# Nanobody designs against a DUF99 family protein

The target is a DUF99 family protein from the TACK group.

Target sequence: MTRTLTVKKEIRTLGLDLCNPRRLMGAVTRGSDYLDGVLVLPSKPTLESIQVASAIIRKRFFPELRLIMTHDPEKQLNPDEIERLTKLPVITVNSTRKRRSDGFKSYKVGQKQLQVKSYLPRRILQEILSTTWTTGMLPEPLRIAHLLARSRFSRKHPFPSQQINSPPRSLDSGTCFAVLS

Starting nanobody (VHH), numbered sequentially rather than by an antibody scheme: EVQLVESGGGLVQPGGSLRLSCAASRFFSFFPWMYWVRQAPGKGLEWVSEIDRNGSSTKYPDSVKGRFTISRDNAKNTLYLQMNSLRPEDTAVYYCAANVFYSGPGPSGDFDYRGQGTLVTVSS

Predicted structure:
Amino acid sequence: MTRTLTVKKEIRTLGLDLCNPRRLMGAVTRGSDYLDGVLVLPSKPTLESIQVASAIIRKRFFPELRLIMTHDPEKQLNPDEIERLTKLPVITVNSTRKRRSDGFKSYKVGQKQLQVKSYLPRRILQEILSTTWTTGMLPEPLRIAHLLARSRFSRKHPFPSQQINSPPRSLDSGTCFAVLS
Amino acid sequence: EVQLVESGGGLVQPGGSLRLSCAASRFFSFFPWMYWVRQAPGKGLEWVSEIDRNGSSTKYPDSVKGRFTISRDNAKNTLYLQMNSLRPEDTAVYYCAANVFYSGPGPSGDFDYRGQGTLVTVSS
Repeated sequence: MTRTLTVKKEIRTLGLDLCNPRRLMGAVTRGSDYLDGVLVLPSKPTLESIQVASAIIRKRFFPELRLIMTHDPEKQLNPDEIERLTKLPVITVNSTRKRRSDGFKSYKVGQKQLQVKSYLPRRILQEILSTTWTTGMLPEPLRIAHLLARSRFSRKHPFPSQQINSPPRSLDSGTCFAVLS
Repeated sequence: EVQLVESGGGLVQPGGSLRLSCAASRFFSFFPWMYWVRQAPGKGLEWVSEIDRNGSSTKYPDSVKGRFTISRDNAKNTLYLQMNSLRPEDTAVYYCAANVFYSGPGPSGDFDYRGQGTLVTVSS
């Protein structure tokens, strides 16, 4: 039986941001519209792909989850292991500014551009990006996960008046946060 | 487009063996996991076996464990099911199947891709 695979507008996608040195941050969205859940996982001594996959599988959103995106510039995780354990496709996203990386290809949505690595066909990847990437510098699940990673900067002082709800910042050069903000 | 085509079905006596093949029109590497499922007359789909992209992990339900072996040849884009010690209860249409966006033969028993099937009849 021949079938044309399509990407549903409401595709539930988990974005994993590995930019915070102490925590993996995850956000689940429906396409680019709704935030359905979050994932926070400590990066204690090390962060293992098996631990990440297990945490994902145990979440209430997992039965509805269809796709995992990662932004993992220091390659802390093995995407093939996450895929094998969750049985869901994993796509890896990198900034276009740095790139001639193994297996990454350039994708555009409007005037925006990303480097993406995946086993999925280019047509399907283009549909995913068009569905999940409507505002900002990253597909929505990654954009939200990145904002959460930045907003979890805590101060050393225990006094509550130092709680900060940091707004999104403008783009900084040369770092994970700079490229993505 | 991906197209899956099963072959190798037929009539076999109880205790006999049969090897099913599933040819894909394009790379199996699109799929994190591939599956064999079967449908007996008047019944729903039953999961029979699964194998990951590289063939390093396989799983079977208790009803076929030890008798059936799933394997794959990625160079030939072909999935196999070796069926030994066949029983009348194994009579079914067998389908090769795969998902992209679903984590298994889970929710509705539905798959992103499924072939037309090949009939296996186990009878005296």

All structures and binding effects here are computed predictions, with no experimental measurements behind them.

## Design 1

Swapping Y to E at position 113, in the binder's CDR3, ranks far worse than the starting design, which remains the incumbent. Y113 rests against target R3, whereas E113 only grazes target R3 and L5. Despite the opposite charges, no salt bridge appears, suggesting that this arginine is better served by a broad ring to lie against.

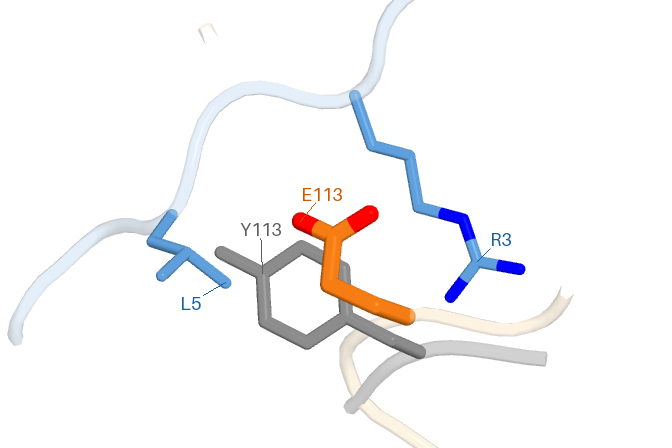
Y to E at position 113, with the old side chain in gray, the new one in orange and target R3 and L5 in blue. Each close-up shows one of several predicted models, with close polar atoms joined by dashes; only those that persist from model to model count as bonds in the text.

## Design 2

In CDR1, P to E at position 32 is predicted to be very harmful. Binder P32 sits against target E83 and K87, and the variant has no reliable bound pose. Losing proline's rigidity and bringing a negative charge near E83 are both plausible causes.

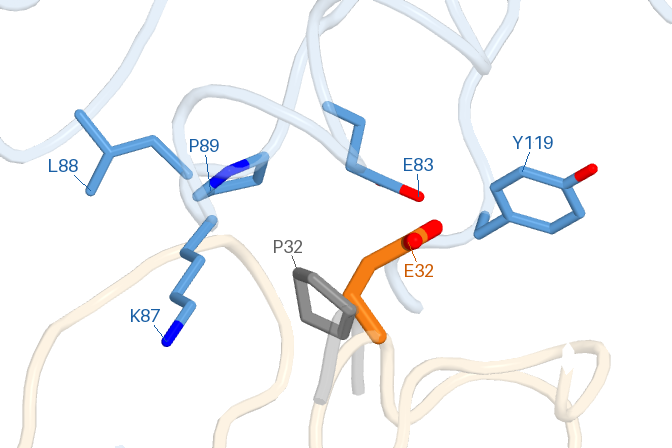
P to E at position 32, overlaid on the incumbent's pose, with target E83, K87, L88, P89 and Y119.

## Design 3

Predicted binding is much weaker with F to V at position 101, in CDR3. Binder F101 lies in a largely hydrophobic patch made of target L5, V7, I11, R66, P89 and I128. With valine, the binder's placement becomes uncertain. Valine is also hydrophobic, but probably too short to span the surface that the ring covers.

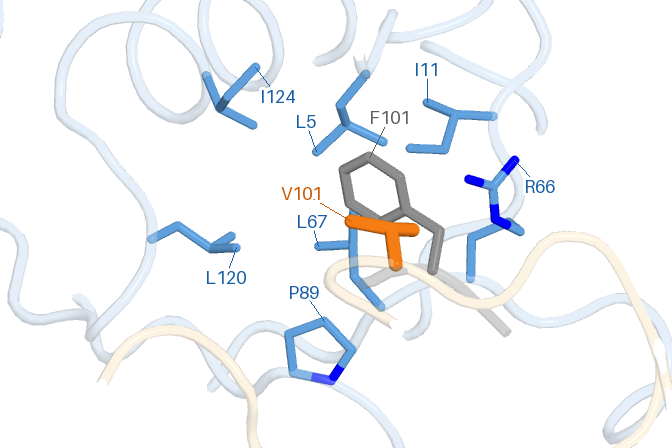
F to V at position 101, with target L5, I11, R66, L67, P89, L120 and I124.

## Design 4

The CDR1 swap W to Y at position 33 is expected to hurt badly. Binder W33 hydrogen-bonds to the backbone of target R84 and lies against R84 and K87, while the variant yields no dependable model of the complex. The smaller ring may be less able to combine that bond with broad packing.

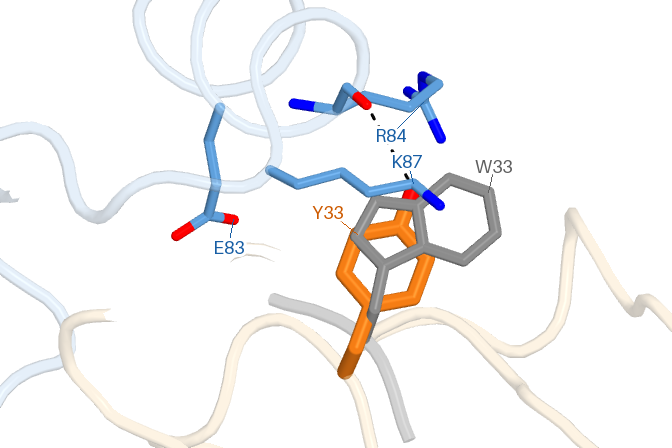
W to Y at position 33, with target E83, R84 and K87.

## Design 5

E to Y at position 50, in CDR2, is predicted to be strongly deleterious. Binder E50 forms a salt bridge with target K87, and with tyrosine it is unclear how the binder would sit. A neutral ring cannot supply that charge pairing, and its bulk may add to the cost.

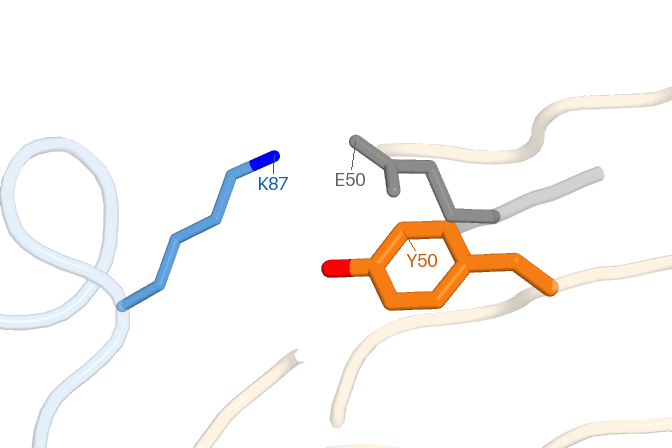
E to Y at position 50, with target K87.

## Design 6

Y to G at position 102, in CDR3, ranks better, and this design becomes the incumbent. Binder Y102 leans on target R66, whereas G102 hydrogen-bonds to it through the backbone. Removing the large ring may let the loop settle more comfortably against the target.

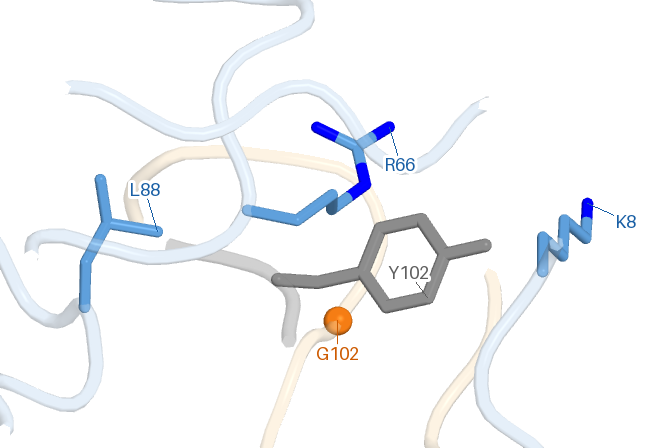
Y to G at position 102, with target K8, R66 and L88.

## Design 7

With R to S at position 53, in CDR2, predicted binding is far weaker. Binder R53 makes a salt bridge with target E83 and packs against target Y119. The variant cannot be placed with confidence, probably because serine has neither the charge nor the reach for those contacts.

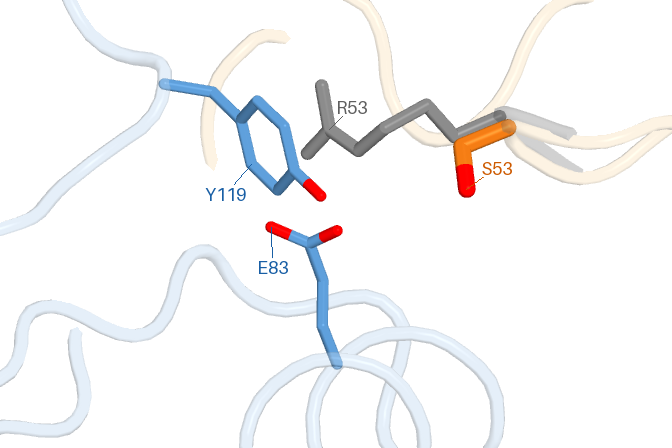
R to S at position 53, overlaid on the incumbent's pose, with target E83 and Y119.

## Design 8

N to S at position 54, also in CDR2, is predicted to be helpful, and S54 joins G102 in the incumbent. Neither asparagine nor serine touches the target consistently. Elsewhere, binder F101 gains packing against target I124, so the effect may be indirect, but the contacts do not show how it arises.

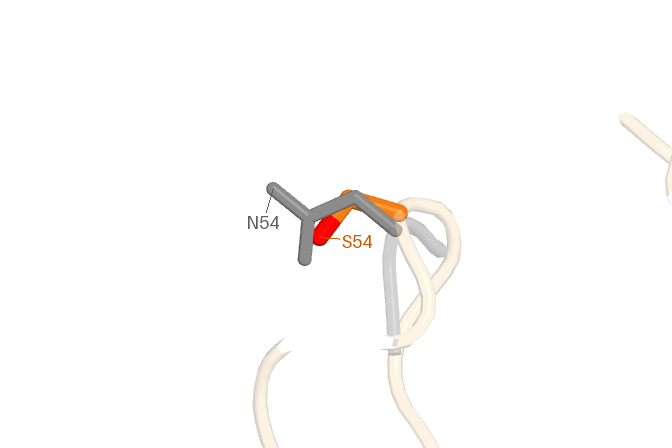
N to S at position 54, with no target residue near enough to draw.

## Design 9

The CDR3 swap Y to D at position 113 ranks worse than the incumbent. Tyrosine's packing against target R3 gives way to glancing contact with target M1 and R3. Binder V2 picks up target L5, but binder F101 loses it, and binder S103 loses target F62. As with glutamate, a negative charge appears to be a poor substitute for the ring.

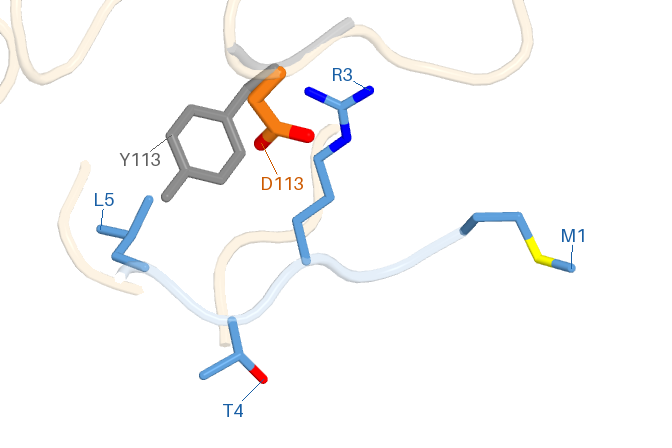
Y to D at position 113, with target M1, R3, T4 and L5.

## Design 10

S to L at position 29, in CDR1, is expected to hurt. Both side chains merely brush target Y119, so leucine adds hydrophobic bulk without finding a surface to cover. Binder F101 also loses its contact with target I124, though the link to this swap is unclear.

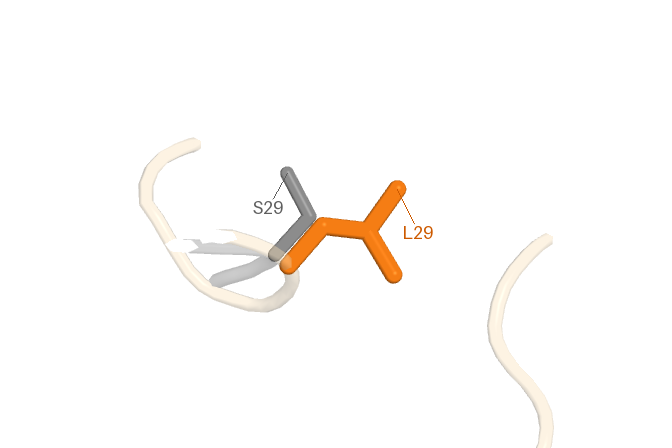
S to L at position 29, with no target residue near enough to draw.

## Design 11

Changing R to N at position 53 ranks far worse. Arginine engages target E83 and Y119 from CDR2, while the asparagine variant has no well-defined bound arrangement. Asparagine can form hydrogen bonds but is short and neutral, so polarity alone seems insufficient here.

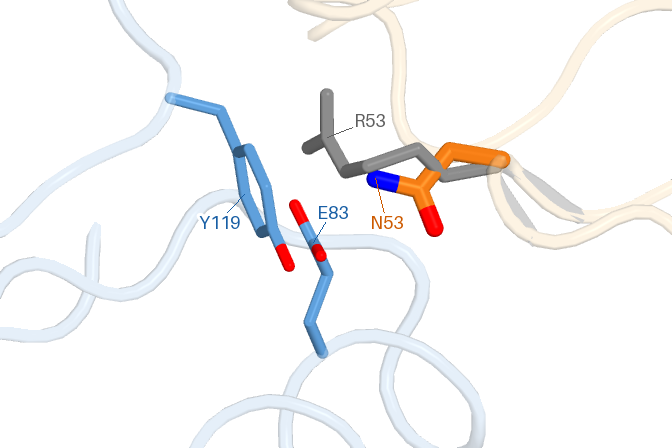
R to N at position 53, overlaid on the incumbent's pose, with target E83 and Y119.

## Design 12

Predicted binding is stronger with G to S at position 102, so the incumbent now carries S54 and S102. In the model of the outgoing incumbent, G102 no longer shows its hydrogen bond and only skims target L65, R66, K87 and L88. S102 is in similarly light contact with R66, K87 and L88.

The gains lie elsewhere: binder F101 adds a backbone hydrogen bond to target R66 and packing against target L120, and the binder's framework Q116 meets target M1. Serine is less flexible than glycine and much smaller than tyrosine, so it may steady CDR3 without crowding it.

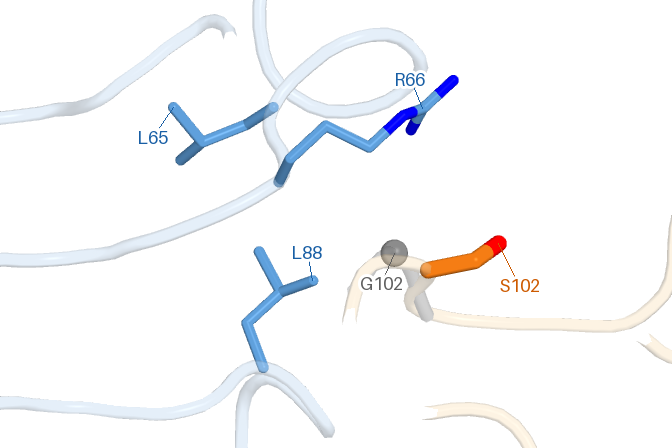
G to S at position 102, with target L65, R66 and L88.

## Design 13

P to S at position 32 is predicted to be highly deleterious. In the incumbent, P32 nestles against target E83, K87, L88 and P89, whereas S32 hardly reaches target E83, K87 and Y119. Binder W33 loses its hydrogen bond to target R84, binder D52 its packing against that residue, and binder F101 its contact with target L120. A new salt bridge from binder R53 to target D80 does not compensate. Together with the glutamate swap, this suggests that proline both fits the surface and holds CDR1 in shape.

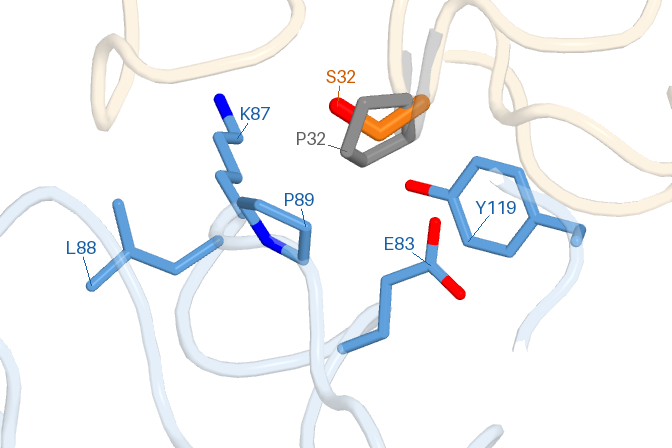
P to S at position 32, with target E83, K87, L88, P89 and Y119.

## Design 14

R to K at position 53 is expected to hurt greatly. Lysine keeps the positive charge, yet the variant has no trustworthy pose. Since serine and asparagine also rank far worse, arginine's length and flat guanidinium group are probably what let it pair with target E83 while lying against target Y119.

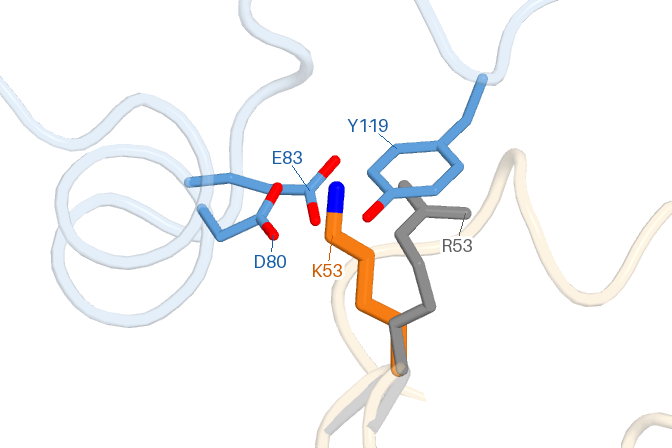
R to K at position 53, overlaid on the incumbent's pose, with target D80, E83 and Y119.

## Design 15

In CDR3, G to D at position 104 is predicted to be harmful. Neither residue makes lasting contact with the target, but binder F101 loses target L120 and binder Q116 loses target M1. Glycine may permit a loop shape that aspartate disfavors.

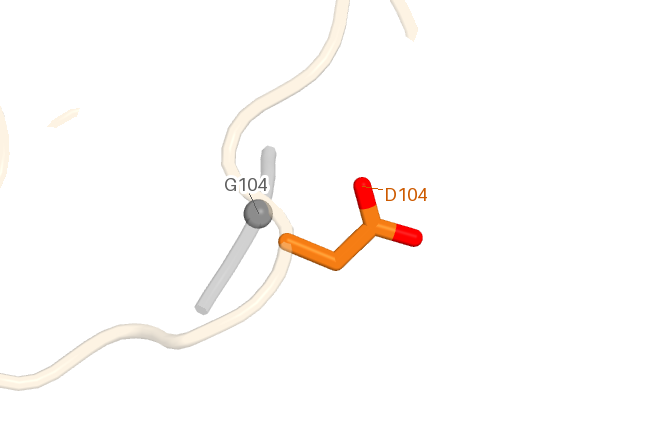
G to D at position 104, with no target residue near enough to draw.

## Design 16

W to Y at position 33, now made alongside S54 and S102, ranks worse than the incumbent. Like tryptophan, Y33 hydrogen-bonds to the backbone of target R84 and lies against R84 and K87, so the contacts alone do not explain the drop. The penalty is milder than in design 4, but both results fit a preference for tryptophan's larger surface.

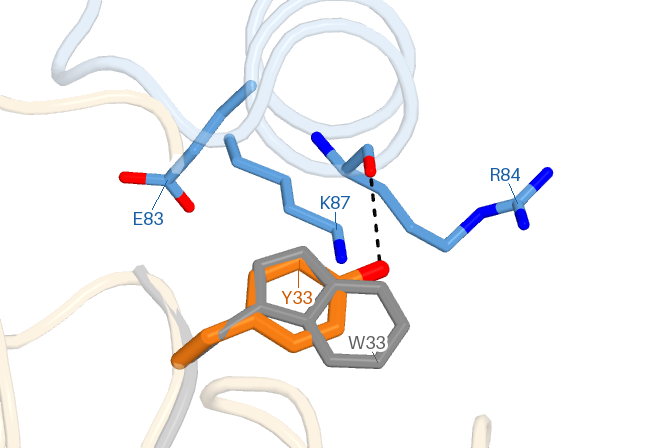
W to Y at position 33, with target E83, R84 and K87.

## The final design

Design 12 is the best overall and ranks far better than the start, with a confidently predicted interface. It differs from the start by N to S at position 54 and Y to S at position 102.

Final sequence: EVQLVESGGGLVQPGGSLRLSCAASRFFSFFPWMYWVRQAPGKGLEWVSEIDRSGSSTKYPDSVKGRFTISRDNAKNTLYLQMNSLRPEDTAVYYCAANVFSSGPGPSGDFDYRGQGTLVTVSS

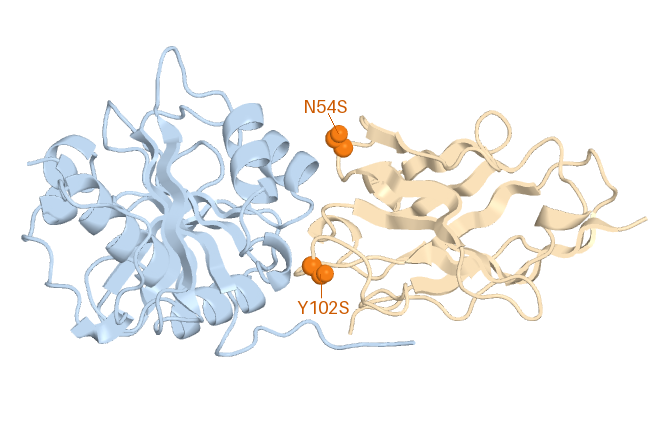
The whole final complex, with the target in pale blue, the binder in pale orange and the side chains that differ from the start as orange spheres.

## What this target wants from a binder

The predictions favor a large hydrophobic ring at binder position 101, where phenylalanine covers the target patch around L5, V7, I11, P89, L120, I124 and I128. Along the target's charged stretch of E83, R84 and K87, they favor a rigid proline at binder position 32, tryptophan at 33, glutamate at 50 to pair with K87, and arginine at 53 to pair with E83. At binder position 113, tyrosine suits target R3 better than either acidic residue.

Around these anchors, the predictions favor small residues: serine at binder positions 29, 54 and 102, and glycine at 104. These touch the target little or not at all, and may act through loop shape.

The swaps to avoid, on these predictions, are those that shrink an aromatic anchor, replace P32, remove a salt bridge, or put more bulk at those small positions. Even conservative swaps, such as R to K at position 53 or W to Y at position 33, are expected to weaken binding.